# A nanobody against the HigB toxin of Deinococcus

The target is a Deinococcus toxin of the HigB family, part of a type II toxin-antitoxin system. The site is a helical surface where tryptophan, leucine and proline lie among charged side chains.

Target sequence: MMTICHHVCMPMNVIAWKKLKTFADRYPDALEPLDHWYKLARKANYTSFADVKEDFGSADWVGGYIVFNIGGNKYRLIVFPNFEGKRLLVEAIFTHKEYDAWKP

Starting nanobody: QVQLVESGGGLVQAGGSLRLSCAASGYTDDIFFMGWYRQAPGKERELVAGINFLSSSKYYADSVKGRFTISRDNAKNTVYLQMNSLKPEDTAVYYCAAAEFGEELNIYWGQGTQVTVSS

Computed backbone of the complex, before any changes:
Amino acid sequence: MMTICHHVCMPMNVIAWKKLKTFADRYPDALEPLDHWYKLARKANYTSFADVKEDFGSADWVGGYIVFNIGGNKYRLIVFPNFEGKRLLVEAIFTHKEYDAWKP
Amino acid sequence: QVQLVESGGGLVQAGGSLRLSCAASGYTDDIFFMGWYRQAPGKERELVAGINFLSSSKYYADSVKGRFTISRDNAKNTVYLQMNSLKPEDTAVYYCAAAEFGEELNIYWGQGTQVTVSS
């Protein structure tokens, strides 16, 4: 049984991180928890949502995207994963109120 | 490549005041935010106050609003935290932090300065 293959072992590529700059300007208490999320996620080797949930127990899978809780439930980070391609696309970050208005 | 040096911590009685200073040196051109975090024993580190270098807007945690004031010396890469009406619950290690946004977010931290407020 192969324990490691070349593609499965690659760390995640976190894309569109700069979208968070405008949010952090308005909500600077999100800076440190977003930095923590980013550094953990970019080192990870996720093959499925179950792997994500081992690192982020409060994360939710919602219709093809992942919602992360940031800053002790103050903020929602929206990420579209491509596990096969080792990509995590940052779509948005919202307060609770903004997320409720946005969610389909 | 940003170094942060805090100063101004110490022991003070409740109701007193302290002023913390944080001087940034090195490659500071890309810093967009500087702020003060604190961590008390057994608690998570929290952002206390911060200033955005682009917008000049200031942030304060609810627990310190009206008592703490953050300011910046625009001629120097230095931020200050004036802490008034100190309470024992303000006792913590205070860390200066600076954030820059290149390809990634980077947060630089000072070594921390102890603030102790006795009753």

Residues are numbered sequentially along each chain, without an antibody numbering scheme. All structures and outcomes here are computed rather than measured. Each trial mutates the template, meaning the best design so far, and is ranked against it. Mutated residues always belong to the nanobody.

## The loops facing Trp17, Pro28 and Leu31

Q: Phe101 in CDR3 rests against the target's Trp17 and Lys21, and Tyr59 in CDR2 against its Pro28. Leu54 and Gly102 graze the target's Lys21 and Lys18, respectively. What happens with tyrosine in place of Leu54, valine in place of Tyr59, tyrosine in place of Phe101 and arginine in place of Gly102?

A: The variant ranks far worse and cannot be placed reliably on the target. Losing the ring at 59 or adding positive charge near lysines could each contribute.

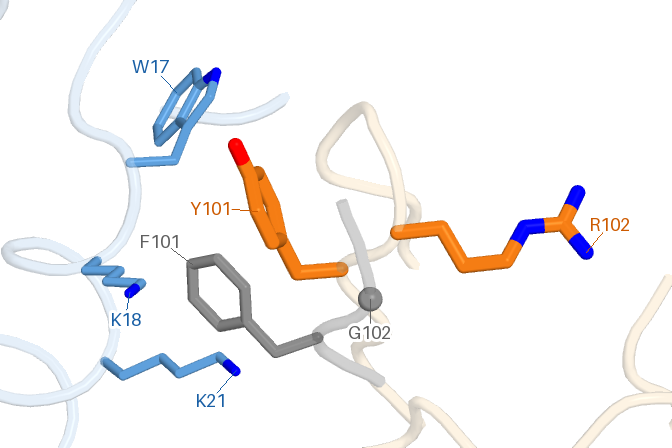
Tyrosine at 101 and arginine at 102 near the target's Trp17, Lys18 and Lys21, with old side chains gray, new ones orange and target residues blue. Here and below, any dashes link polar atoms that lie close in one sampled model; the text counts only contacts that most of the models share.

Q: Phe33 in CDR1 covers the target's Pro28 and Leu31. In CDR3, Glu104 meets the target's Tyr38 and Arg42, Leu105 touches its Trp17, Leu31 and Asp35, and Asn106 has no steady partner. How about glycine in place of Phe33, lysine in place of Glu104, isoleucine in place of Leu105 and arginine in place of Asn106?

A: This ranks far worse, with an uncertain binding mode. Removing a ring and reversing a salt-bridging charge are both plausible causes.

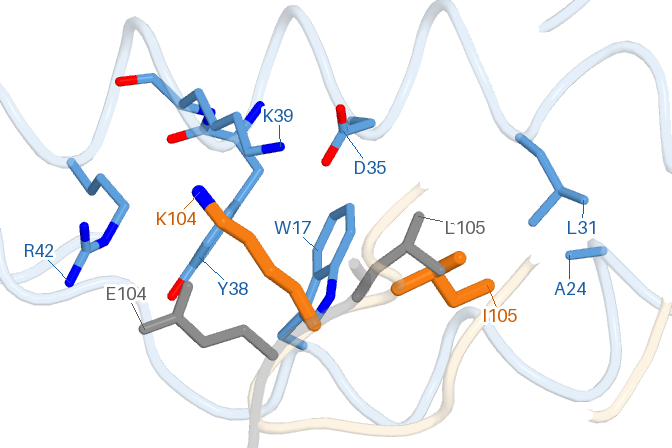
Isoleucine at 105 and lysine at 104, overlaid on the template's pose near the target's Trp17, Tyr38 and Arg42.

## CDR3 beside Asp35

Q: What about only isoleucine in place of Leu105, against the target's Trp17, Leu31 and Asp35?

A: It ranks worse, and no dependable pose emerges. Isoleucine branches closer to the backbone, which may fit this version of the loop poorly.

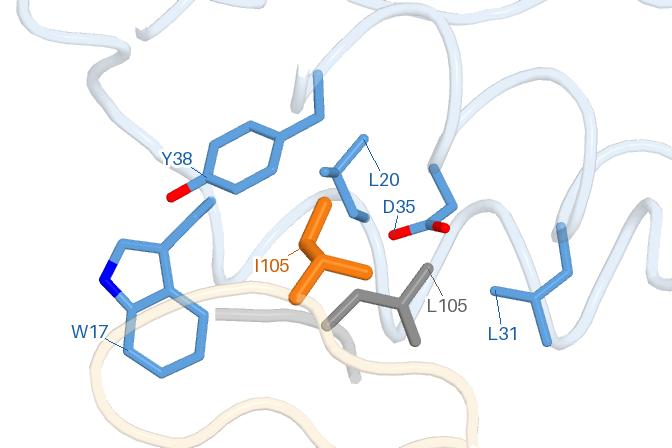
Isoleucine at 105 with the target's Trp17, Leu31 and Asp35.

Q: Ile107 leans on the target's Leu31 and Asp35. What does threonine in place of Ile107 do?

A: The design ranks far worse and its placement becomes doubtful. Smaller and more polar, threonine probably covers the target's Leu31 less well.

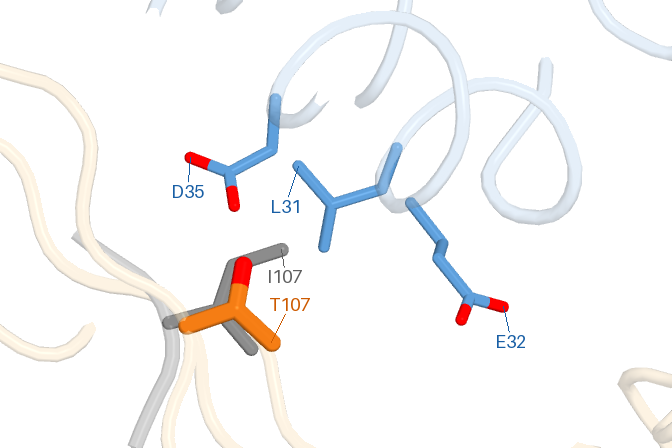
Threonine at 107 beside the target's Leu31, Glu32 and Asp35.

## Around Lys21 and Leu31

Q: Phe32 in CDR1 touches the target's Leu31, while Leu54 and Phe101 border its Lys21. What follows from proline in place of both Phe32 and Leu54, and lysine in place of Phe101?

A: The result ranks far worse, without a credible complex. Prolines may distort the loops, and the new lysine would face another positive charge.

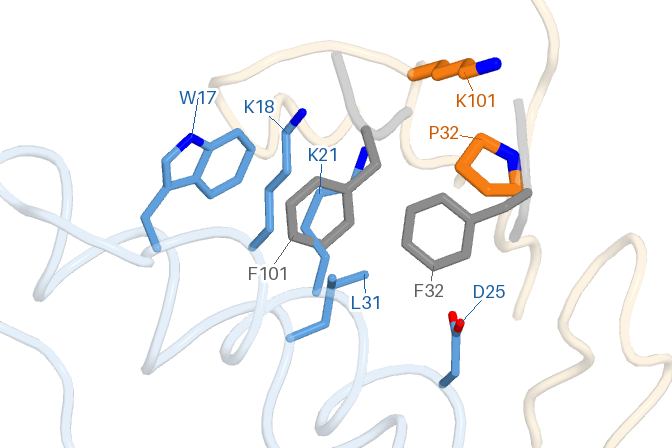
Lysine at 101 and proline at 32 near the target's Trp17, Lys21 and Leu31.

Q: Ser57 in CDR2 has no lasting contact, Glu103 brushes the target's Trp17, and Ile107 meets its Leu31 and Asp35. What about alanine in place of Ser57, glycine in place of Glu103 and leucine in place of Ile107?

A: This ranks better and becomes the template, carrying all three mutations. Leu107 lies against the target's Glu32 and Asp35, and the nanobody's Glu104 gains a hydrogen bond to the target's Tyr38. Ala57 stays clear, and Gly103 still brushes the target's Trp17. CDR3 may settle more comfortably, though no single mutation can be credited.

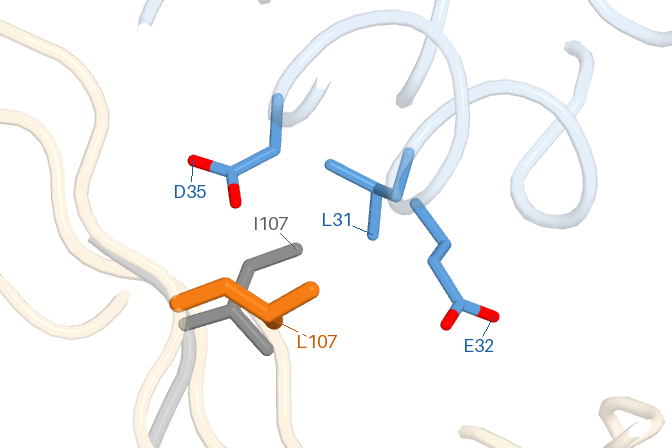
Leucine at 107 with the target's Leu31, Glu32 and Asp35.

## The nonpolar surface from Trp17 to Leu31

Q: Tyr59 sits against the target's Pro28, Gly103 skims its Trp17, and Leu105 now touches its Trp17 and Leu31. How do phenylalanine in place of Tyr59, tryptophan in place of Gly103 and asparagine in place of Leu105 fare?

A: Together they rank far worse, leaving the pose unresolved. Asparagine is a polar match for nonpolar neighbors, and tryptophan may crowd the loop.

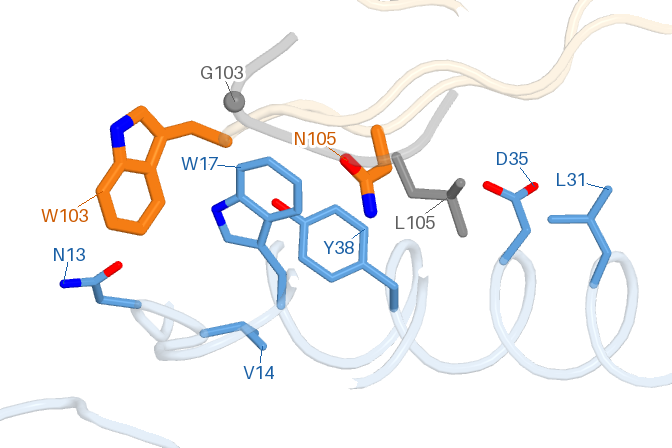
Asparagine at 105 and tryptophan at 103 near the target's Trp17, Leu31 and Tyr38.

Q: Phe33 spans the target's Pro28 and Leu31. What happens with valine in place of Phe33?

A: It ranks far worse, with no trustworthy placement. Valine is hydrophobic too, but probably too short to cover both residues.

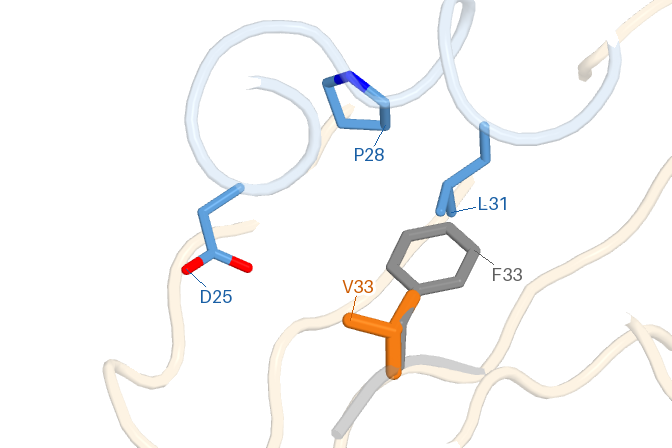
Valine at 33, overlaid on the template's pose by the target's Pro28 and Leu31.

## Charged residues along the site

Q: Phe32 now touches the target's Lys21 and Leu31, Asn52 hydrogen-bonds to its Asp25, Glu104 engages its Tyr38 and Arg42, and Leu107 meets its Glu32 and Asp35. What about tryptophan in place of Phe32, arginine in place of Asn52, serine in place of Glu104 and tyrosine in place of Leu107?

A: The combination ranks far worse and finds no convincing pose. Three side chains grow, so crowding is a possible cause.

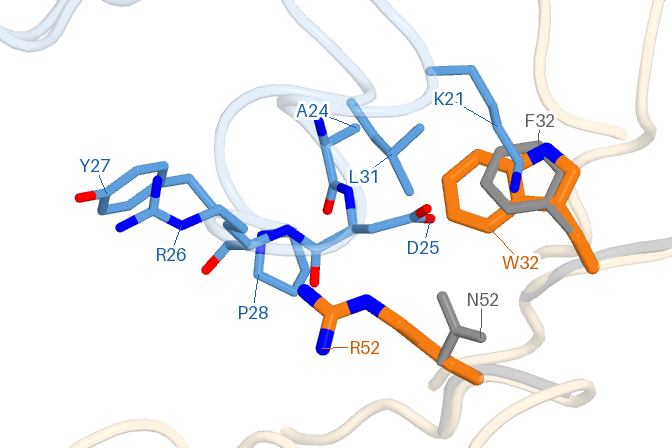
Tryptophan at 32 and arginine at 52, overlaid on the template's pose near the target's Lys21, Asp25 and Leu31.

Q: What does glutamate in place of Phe32 do alone, beside the target's Lys21 and Leu31?

A: The variant ranks far worse, and its position is uncertain. In this template, a possible pairing with the lysine apparently cannot make up for the lost ring.

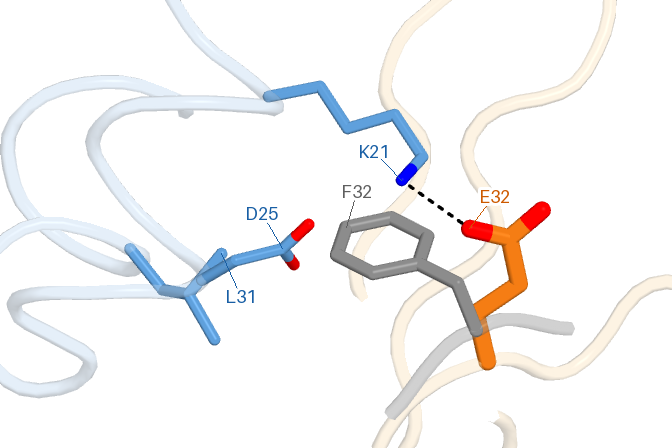
Glutamate at 32 with the target's Lys21, Asp25 and Leu31.

Q: Ala99 in CDR3 joins Phe32 against the target's Leu31, while Asn52 and Glu104 keep their polar contacts. How about isoleucine in place of Phe32, leucine in place of Asn52, glutamine in place of Ala99 and aspartate in place of Glu104?

A: These rank far worse, with no reliable arrangement. Leucine cannot form the hydrogen bond to the target's Asp25, and glutamine may be too large for alanine's space.

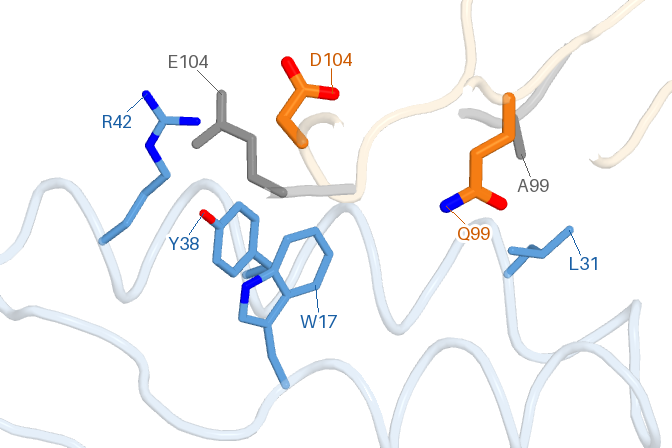
Aspartate at 104 and glutamine at 99, overlaid on the template's pose near the target's Leu31, Tyr38 and Arg42.

Q: Phe32 touches the target's Lys21 and Leu31, Glu104 its Tyr38 and Arg42, and Leu105 its Trp17 and Leu31, while Asn106 grazes its Asp35. What comes of glutamate in place of Phe32, glycine in place of Glu104, isoleucine in place of Leu105 and arginine in place of Asn106?

A: The set ranks better, and all four enter the template. The nanobody's Glu32 forms a salt bridge with the target's Lys21. Ile105 reaches the target's Trp17, Leu20, Asp35 and Tyr38, while Phe101 and Leu107 pick up its Leu31. Gly104 gives up the bonds to the target's Tyr38 and Arg42, and Arg106 only grazes its Asp35.

Glutamate at 32 and isoleucine at 105 each ranked lower when tried alone, so context matters. Glycine may let CDR3 shift and cover the leucine that Phe32 leaves behind.

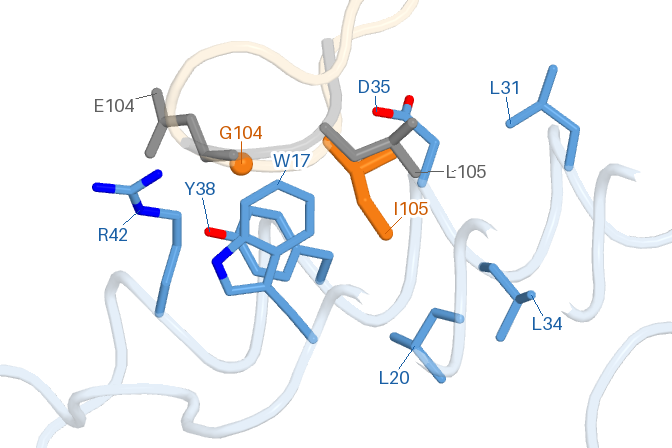
Isoleucine at 105 and glycine at 104 with the target's Trp17, Leu20, Asp35 and Tyr38.

## Pro28 and the CDR3 tip

Q: Phe33 still covers the target's Pro28 and Leu31. How does valine in place of Phe33 fare in this template?

A: Again it ranks far worse and lacks a dependable pose, suggesting that the ring matters in both settings.

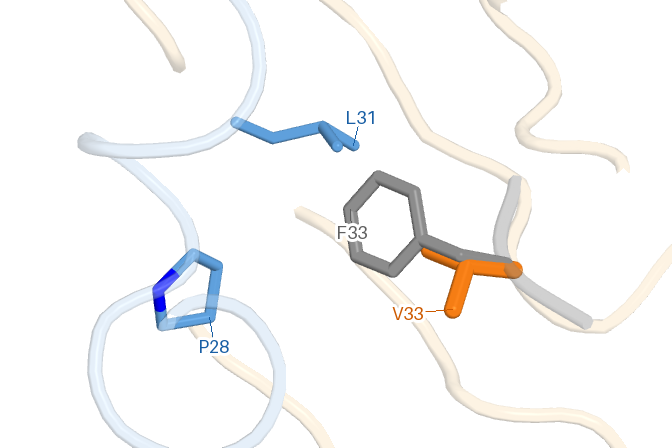
Valine at 33, overlaid on the template's pose beside the target's Pro28 and Leu31.

Q: Gly102 now has no steady contact with the target. What about serine in place of Gly102?

A: This ranks better and is kept in the template. Serine has no steady partner either, and Ile105 loses contact with the target's Trp17, so the contacts do not explain the gain.

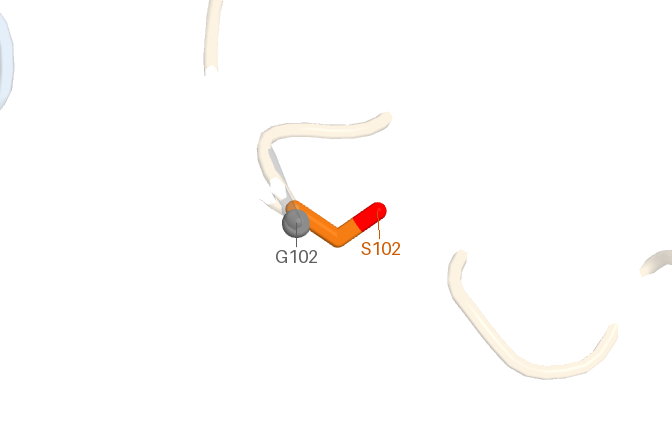
Serine at 102, with no target residue close enough to be drawn.

## Tyr38 and its neighbors

Q: The nanobody's Glu32 pairs with the target's Lys21, Tyr59 touches its Pro28, Gly104 skims its Trp17 and Tyr38, and Ile105 meets its Leu20, Asp35 and Tyr38. What happens with leucine in place of both Glu32 and Tyr59, isoleucine in place of Gly104 and valine in place of Ile105?

A: The design ranks far worse, with its placement in doubt. Losing the salt bridge, the ring, glycine's flexibility or isoleucine's reach could each matter.

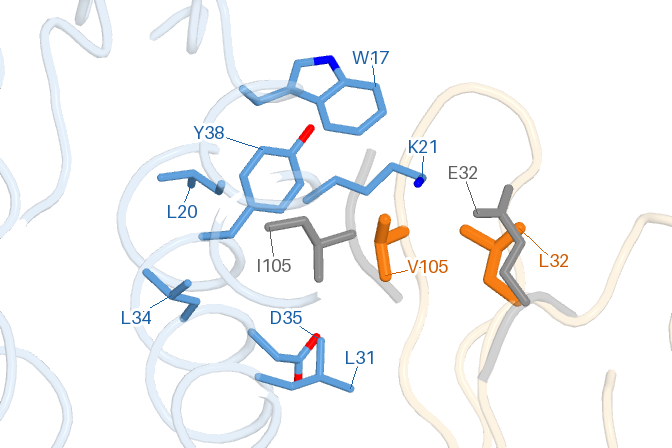
Valine at 105 and leucine at 32, overlaid on the template's pose near the target's Leu20, Lys21 and Tyr38.

Q: Tyr59 and Gly104 sit as before, Arg106 grazes the target's Asp35, and Leu107 touches its Leu31, Glu32 and Asp35, with a backbone hydrogen bond to that aspartate. How about tryptophan in place of Tyr59, phenylalanine in place of Gly104, leucine in place of Arg106 and isoleucine in place of Leu107?

A: This ranks far worse. Trp59 adds contact with the target's Asp29, and Phe104 meets its Tyr38, but Ile105 loses that tyrosine. Leu106 has no steady partner, and Ile107 keeps the same neighbors without the hydrogen bond. The ring at 104 may nudge CDR3 out of position.

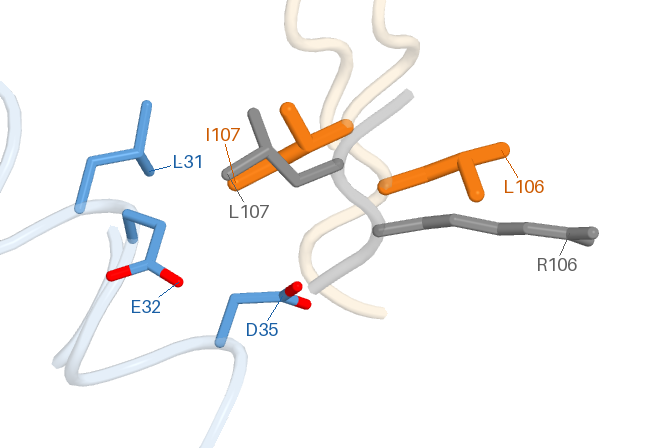
Isoleucine at 107 and leucine at 106 near the target's Leu31, Glu32 and Asp35.

## The whole interface

The best design ranks far better than the start and has a confidently predicted interface. It carries Glu32, Ala57, Ser102, Gly103, Gly104, Ile105, Arg106 and Leu107.

Final nanobody: QVQLVESGGGLVQAGGSLRLSCAASGYTDDIEFMGWYRQAPGKERELVAGINFLSSAKYYADSVKGRFTISRDNAKNTVYLQMNSLKPEDTAVYYCAAAEFSGGIRLYWGQGTQVTVSS

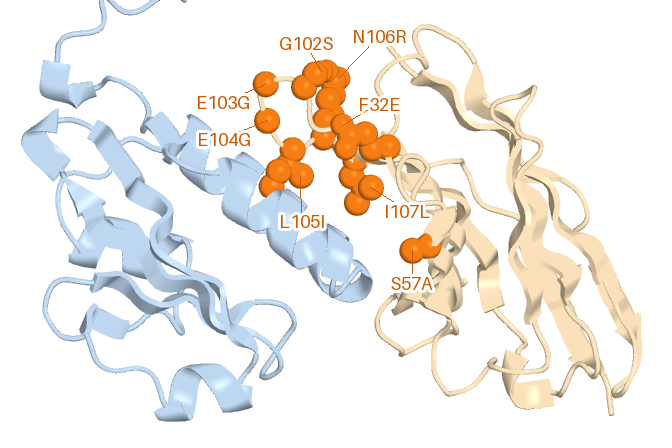
The final complex, with the target pale blue, the nanobody pale orange and side chains that differ from the start as orange spheres.

The predictions favor nonpolar cover over the target's Leu31, supplied by the nanobody's Phe33, Ala99, Phe101 and Leu107. Phe33, Leu47 and Tyr59 surround the target's Pro28, Phe101 reaches its Trp17, and Ile105 meets its Leu20 and Tyr38. The framework contributes too: Tyr37 and Trp109 flank the target's Glu32, and Arg45 forms a salt bridge with it.

Glutamate at the nanobody's position 32, paired with the target's Lys21, is favored only alongside the altered CDR3 with Gly104, Ile105 and Arg106. The clearest things to avoid are shrinking Phe33 and putting a small polar residue at 107. Bulky residues at 103 or 104 also look unfavorable, though they were tried only in combinations.